Side-chain swaps in a minibinder against a Bifidobacterium imperatoris tail fiber protein

An arginine in a loop, just ahead of an isoleucine-rich strand, is the landmark of the site studied here on the tail fiber protein of Bifidobacterium imperatoris. All structures and binding outcomes below come from computation, not measurement.

The target sequence, possibly a single domain of the protein, is: MGARPHTLRDSLTQSSVSFTGPYAMNVRLMRIGRIVIAVGQPSPSSSYVTGELKATEKIPEGYRPAINGAILFVSNNGGAVGSWYIDSDGSITIRGKADKGYFQTCTGSWLTA

The 70-residue starting minibinder is: ERVRLTEEDREDIIEFVRRFRDDNGNMNILIALLIYLAFIEGNDDFLRLARAAPRMSRDELVRRFLRLLQ

The two are predicted to dock like this:
Amino acid sequence: MGARPHTLRDSLTQSSVSFTGPYAMNVRLMRIGRIVIAVGQPSPSSSYVTGELKATEKIPEGYRPAINGAILFVSNNGGAVGSWYIDSDGSITIRGKADKGYFQTCTGSWLTA
Amino acid sequence: ERVRLTEEDREDIIEFVRRFRDDNGNMNILIALLIYLAFIEGNDDFLRLARAAPRMSRDELVRRFLRLLQ
């Protein structure tokens, strides 16, 4: 017998949210227990960043990483790759080159609190 | 300090994979999860499965994923 009772926390195993992130990218976040999977949806962007930029957008509450420094990789249809560093308060720091292009996407995963 | 998976976290993952139906029809969710697990667990078997996943059926992917988790 050994299986512990396990509620999947129905509101958490299938819960998801979309938000508009930096560069007007629509990002879908899905929780599986404490694991968040982030997937960006293609959206137009002509923005270009070199170096580091603190975004005004934040990861929604309930989907924030448990510790600072989660990473969401961002790319465009021009082949450039950058990253968003996500802190536990939802803050997004954009690092690396985000070359201009008209479809940007992202992917990443982290544990929530 | 690193966040580590608890046994409860692992059980949640196992249950999700067992019941993976097609809640969005997208094996990319399973692939993303495999890549994350390869990183956090330090186990390249998850990464090898992630690389192979686009060429296998969903049922085969689920079976192999559960084998690695259990």
């Amino acid at each position: 017998m050994g299986a512990r009772p396990h509620t999947l926390r129905d509101s958490l195993t299938q819960s998801s949210v979309s938000f508009t992130g930096p560069y007007a990218m629509n990002v879908r976040l899905m929780r599986i227990g404490r694991i968040v999977i982030a997937v960006g949806q293609p959206s137009p962007s002509s923005s270009y960043v070199t170096g580091e930029l603190k975004a005004t957008e934040k990861i929604p509450e309930g989907y924030r990483p448990a510790i600072n420094g989660a990473i969401l990789f961002v790319s465009n249809n021009g082949g450039a790759v950058g990253s968003w560093y996500i802190d536990s308060d939802g803050s997004i720091t954009i690092r690396g080159k985000a070359d201009k292009g008209y479809f940007q996407t992202c992917t990443g995963s982290w544990l929530t609190a | 300090e690193r966040v580590r998976l608890t046994e409860e976290d692992r059980e949640d993952i196992i249950e999700f994979v067992r019941r993976f139906r097609d809640d969005n029809g997208n094996m990319n969710i399973l692939i993303a999860l495999l890549i994350y697990l390869a990183f956090i667990e330090g186990n390249d078997d998850f990464l090898r499965l992630a690389r192979a996943a686009p060429r296998m059926s969903r049922d085969e992917l689920v079976r192999r994923f559960l084998r690695l988790l259990q």

The model cannot place this binder on the target with confidence. Each step swaps binder residues and is compared with the parent, the best design up to that point.

Step 1 combines Arg2Pro, Asp9Glu and Ile13Thr, and the variant scores below the parent. Position 2 is in the opening loop, and the others are in helix 1. Neither design has a reliable placement, so contacts offer no explanation.

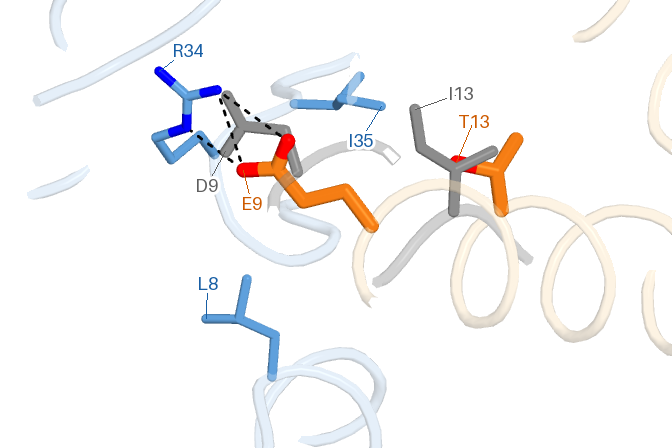
Asp9Glu and Ile13Thr near target Leu8, Arg34 and Ile35, with old side chains in gray, new ones in orange and target residues in blue. Each close-up shows one of several predicted models, with close polar atoms joined by dashes; the discussion ignores those that don't recur across predictions.

Step 2 makes Asp9Glu alone, and computed binding goes down. The swap keeps the negative charge but adds a methylene. The shorter acid may suit this position better, though the pose is too uncertain to show why.

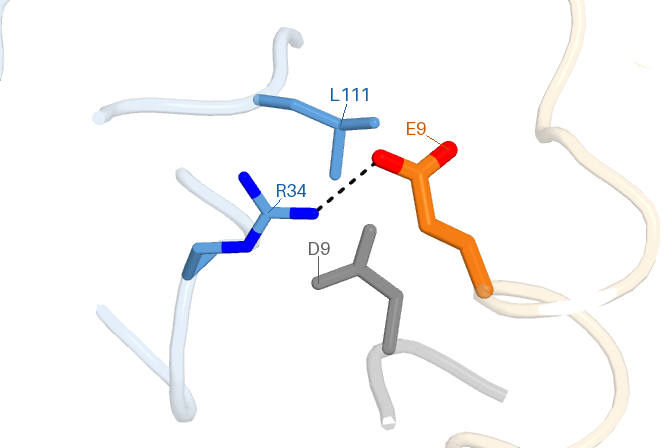
Asp9Glu with target Arg34 and Leu111.

In step 3, Val3Pro leaves predicted binding about the same. Proline restricts the backbone of the opening loop but finds no lasting contact with the target.

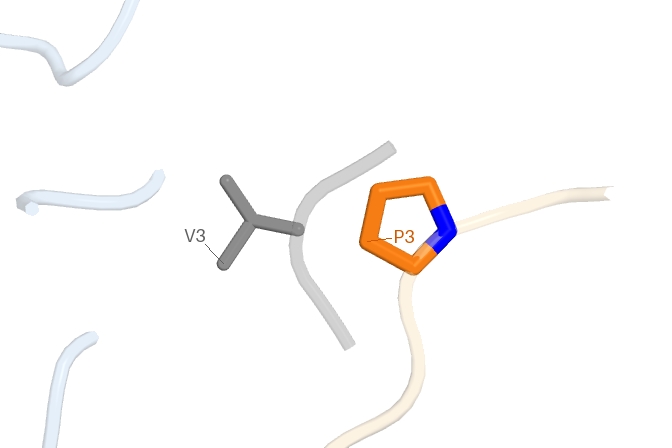
Val3Pro, with the old binder laid onto the new pose and no target residue close enough to draw.

Step 4 introduces Glu15Arg, which scores level with the parent. The new arginine in helix 1 rests against target Arg9, a pairing of like charges that brings no evident benefit.

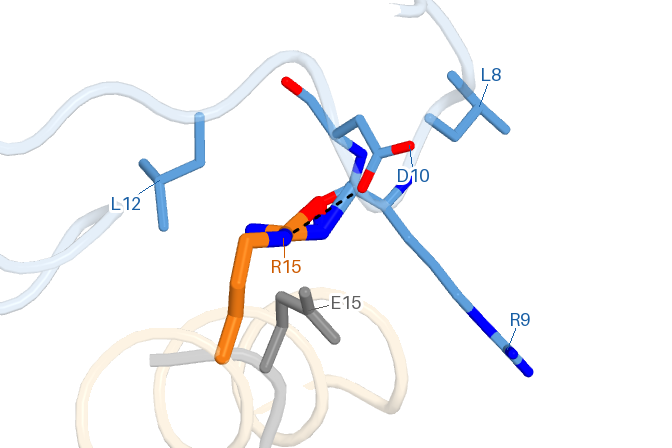
Glu15Arg with target Leu8, Arg9, Asp10 and Leu12.

With Thr6Trp, Asn24Met and Leu33Met in step 5, the binder is less likely to bind, by the model. Two polar loop residues become hydrophobic, and a leucine in helix 2 becomes more flexible. The placement stays uncertain, and the loss cannot be traced to one swap.

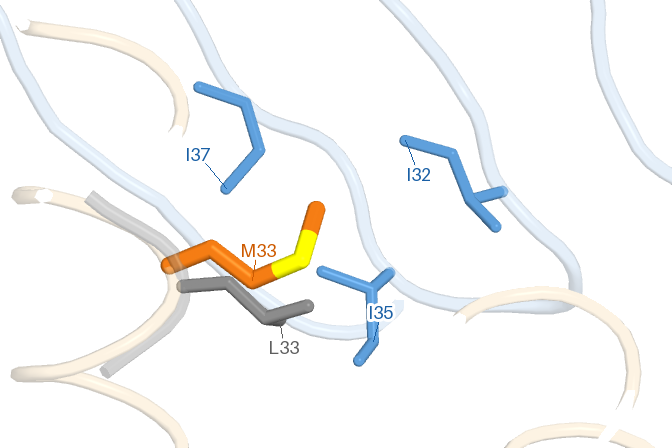
Leu33Met with target Ile32, Ile35 and Ile37.

Step 6 pairs Asn28Arg with Ile29Met, and the modelled interaction gets much stronger. Helix 2 now has a defined place on the target's strands. Binder Arg28 lies against target Val39 and hydrogen-bonds to the backbone of Gly40 and Cys106, while binder Met29 touches target Arg28, Met30, Ile37 and Val39. Arginine's long stem and polar tip plausibly suit a spot where hydrophobic surface adjoins available backbone carbonyls. The swaps share the credit, and this variant becomes the parent.

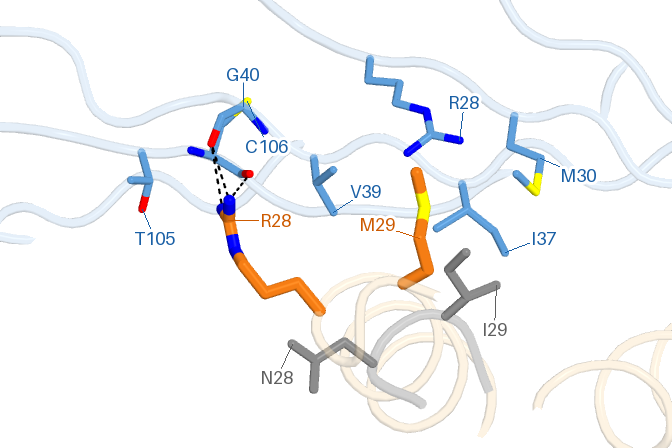
Asn28Arg and Ile29Met with target Arg28, Met30, Ile37, Val39, Gly40, Thr105 and Cys106.

Step 7 changes the opening loop with Glu1Asn, Arg2Leu and Leu5Phe, and computed binding goes up. Position 1 still grazes target Ile67, while position 2 loses its faint contact there. Phe5 lies on target Leu111 as leucine did, and its broader ring may cover that residue better. Elsewhere, binder Val3 gains target Ala66, Phe16 gains target Gln14, and Arg28 adds a hydrogen bond to target Thr105, although Tyr36 leaves target Trp110. All three swaps are carried forward, their separate effects unknown.

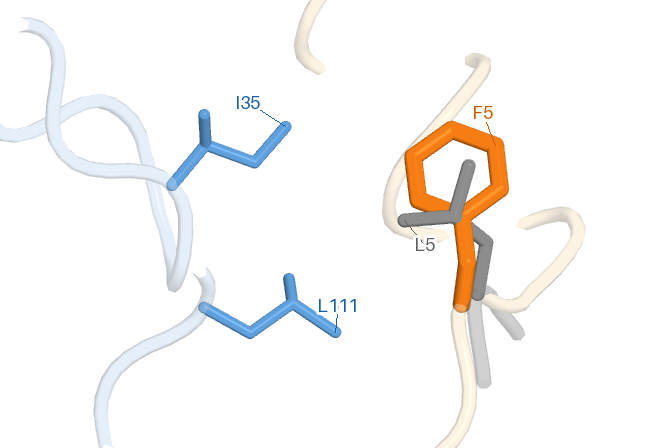
Leu5Phe with target Ile35 and Leu111.

Step 8 tries Phe5His, Glu7Phe and Ile13Val, which together score far below the parent. The model no longer settles on a pose. Binder Phe5 had covered target Leu111 and Ile13 had met target Ile35, whereas Glu7 had no regular partner. A more polar ring and a shorter side chain could each weaken this hydrophobic patch.

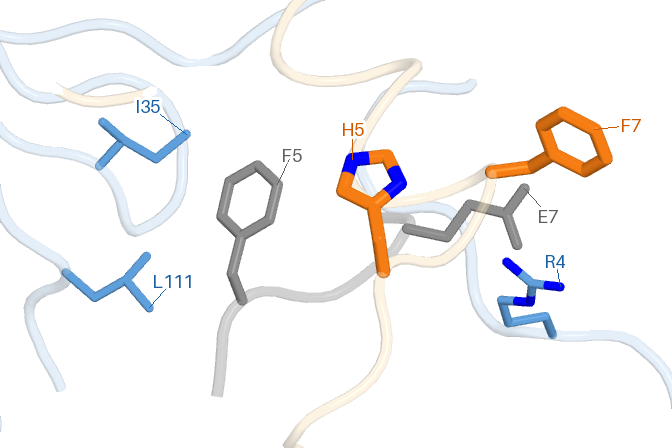
Phe5His and Glu7Phe, laid onto the earlier design's pose, with target Arg4, Ile35 and Leu111.

In step 9, Glu15Arg, Phe16Val and Met29Leu are predicted to destabilize the complex substantially. Binder position 15 loses target Leu12. Phe16 had spanned target Gln14, Met30 and Ile32, but valine reaches only Ile32, and Leu29 retains only target Met30. Binder Leu33 gains target Ile32, while Phe5 and Asp12 lose target Leu111 and Leu12, respectively. Removing the large ring from helix 1 is a plausible cause, though it is not tested alone.

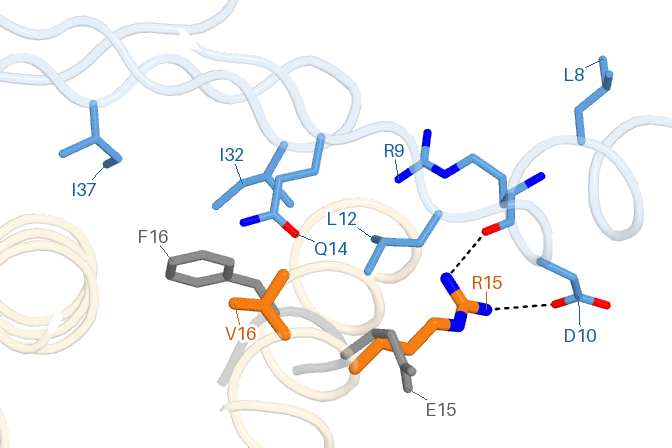
Phe16Val and Glu15Arg with target Arg9, Asp10, Leu12, Gln14, Ile32 and Ile37.

Step 10 makes the single swap Met29Gln, and the modelled interaction gets stronger. Of methionine's partners, target Arg28, Met30, Ile37 and Val39, glutamine keeps only Ile37, and binder Phe16 also loses target Gln14. These reduced contacts do not account for the gain. Glutamine is unbranched near the backbone like methionine, and its polar end may be better suited to partial exposure. This variant is the new parent.

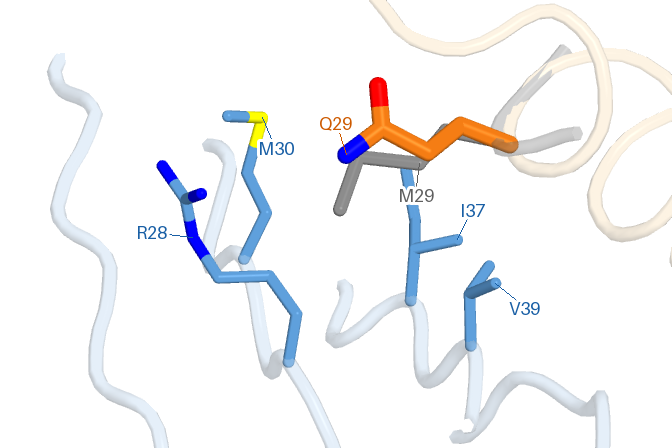
Met29Gln with target Arg28, Met30, Ile37 and Val39.

With Glu8Thr and Asp9Asn in step 11, computed binding falls sharply. The pose becomes unreliable. In the parent, binder Glu8 has no consistent contact, but Asp9 forms a salt bridge with target Arg34 and lies against Ile35. Asparagine keeps the size and removes the charge, making the lost bridge the likelier cause. Together with step 2, this suggests that both charge and length matter at position 9.

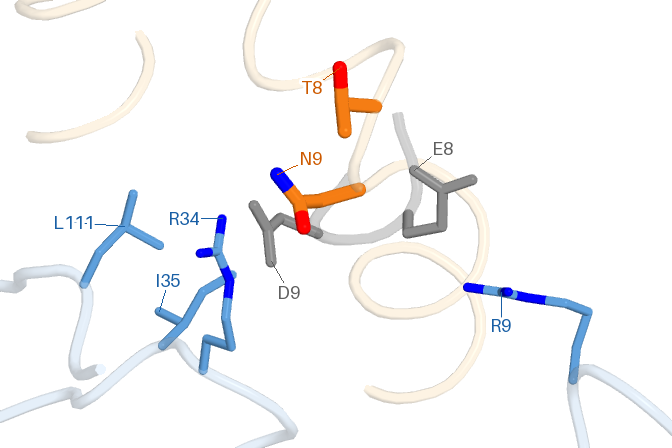
Asp9Asn and Glu8Thr, laid onto the earlier design's pose, with target Arg9, Arg34, Ile35 and Leu111.

Step 12 combines Gln29Ile, Tyr36Ile and Arg63Glu, and the binder is much less likely to bind, by the model. No dependable placement remains. Binder Gln29 had touched target Ile37 and Tyr36 had touched target Ser109, while Arg63 in helix 4 had no stable partner. Two beta-branched residues may strain helix 2, but the charge reversal could also contribute.

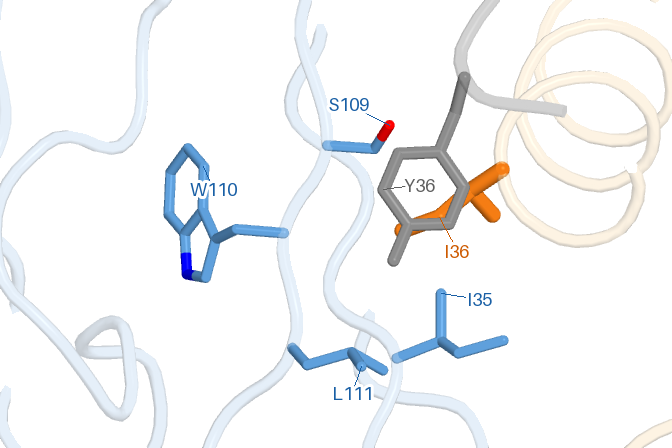
Tyr36Ile with target Ile35, Ser109, Trp110 and Leu111.

Step 13 applies Arg4Pro, Arg28Gln and Gln29Ile, and the modelled interaction gets much weaker. Binder Pro4 keeps the backbone hydrogen bond to target Arg34. Gln28 still meets target Val39 but loses the hydrogen bonds to Gly40, Thr105 and Cys106, presumably lacking arginine's reach. Position 29 shifts from target Ile37 to Met30. Binder Ala32 and Leu33 gain target Ile37 and Ile32, respectively, while Val3 loses target Leu111 and Phe16 loses target Ile37.

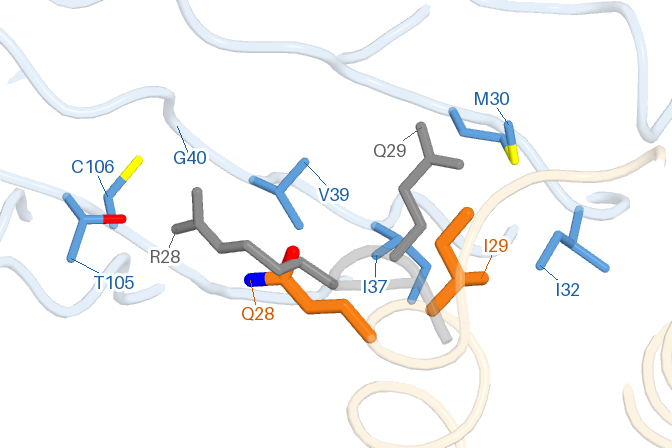
Arg28Gln and Gln29Ile with target Met30, Ile37, Val39, Gly40, Thr105 and Cys106.

In step 14, Leu47Glu scores below the parent. Neither residue at this helix 3 position holds a contact with the target, and the loss comes despite a new salt bridge from binder Glu8 to target Arg9. The leucine may help support the binder's own fold.

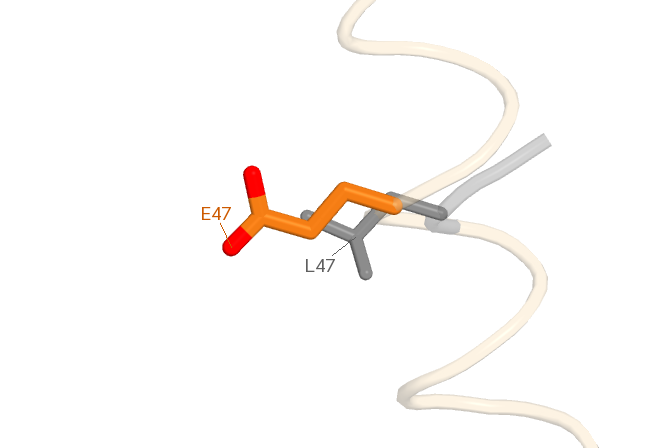
Leu47Glu, with no target residue close enough to draw.

Step 15 makes Arg4Pro and Gln29Ile, and computed binding drops steeply. The backbone bond from binder position 4 to target Arg34 persists, and Ile29 touches target Met30 and Val39 as well as Ile37. Binder Phe5, however, leaves target Leu111, and Phe16 trades target Ile37 for Gln14. The loss in step 13 therefore need not come from Arg28Gln. Proline may distort the loop, or isoleucine may seat helix 2 poorly; the two are not separated.

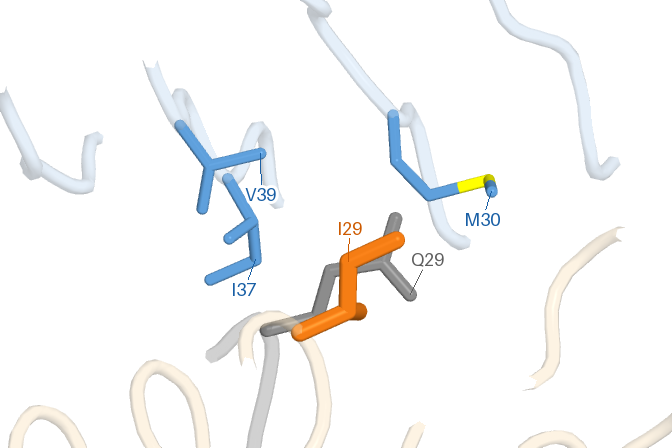
Gln29Ile with target Met30, Ile37 and Val39.

In step 16, Leu33Ile alone is predicted to destabilize the complex greatly. Both residues touch target Ile37, and binder Gln29 gains target Met30, so the contacts reveal little. The side chains are isomers, which points to shape: branching next to the backbone may fit poorly in helix 2 where it meets the strand.

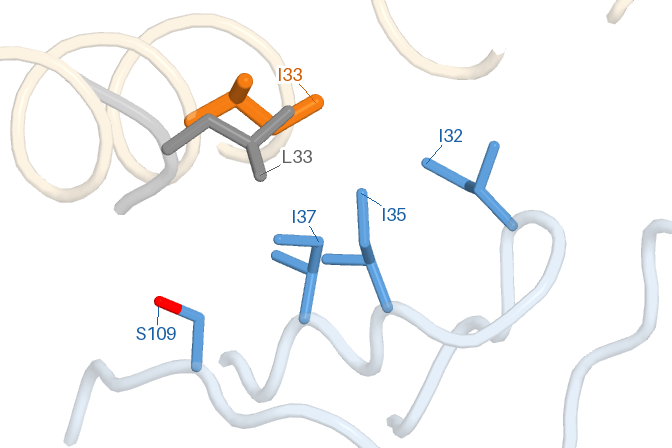
Leu33Ile with target Ile32, Ile35, Ile37 and Ser109.

Step 17 brings Glu11Ser, Glu15Asp and Asn26Asp, and predicted binding is essentially unchanged. Binder position 11 remains without a partner, the shorter Asp15 only brushes target Leu12, and loop position 26 still grazes target Val39. Binder Arg28 loses its bond to target Cys106 at no clear net cost. The parent is retained.

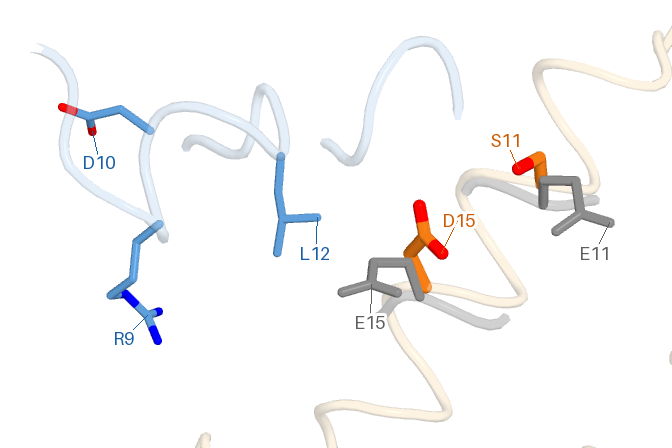
Glu15Asp and Glu11Ser with target Arg9, Asp10 and Leu12.

The best design is the one from step 10, carrying Glu1Asn, Arg2Leu, Leu5Phe, Asn28Arg and Ile29Gln. It scores far above the start, and its interface is modelled with confidence.

Its sequence is: NLVRFTEEDREDIIEFVRRFRDDNGNMRQLIALLIYLAFIEGNDDFLRLARAAPRMSRDELVRRFLRLLQ

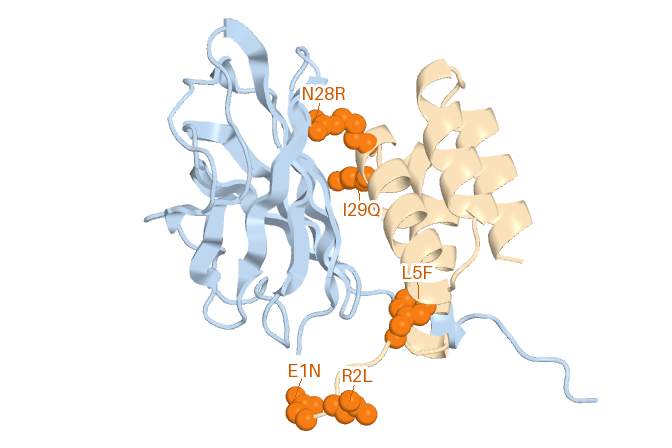
The final complex, with the target in pale blue, the binder in pale orange and side chains that differ from the start as orange spheres.

The predictions favor a binder that covers the target's hydrophobic strand residues and pairs with the polar groups around them. In the opening loop and helix 1, this means hydrophobic Val3 and Phe5 on target Leu111, Ile13 on target Ile35, and a large ring at position 16 across target Met30, Ile32 and Ile37. Short acids at binder positions 9 and 12 form salt bridges with target Arg34 and Arg9, respectively. In helix 2, the model favors arginine at 28 to reach target Gly40, Thr105 and Cys106, glutamine at 29 and leucine at 33 against target Ile37, and tyrosine at 36 on target Ser109. Binder positions 11, 15 and 26 appear tolerant.

The clearest swaps to avoid, each predicted to be worse on its own, are isoleucine at 33, glutamate at 47 and, in the uncertainly placed starting design, glutamate at 9. Evidence from combined swaps also argues against a neutral residue at 9, smaller side chains at 13 and 16, histidine at 5, proline at 4, and isoleucine at 29 or 36. At position 29, the model rewards the identity of the side chain more than the breadth of its contacts.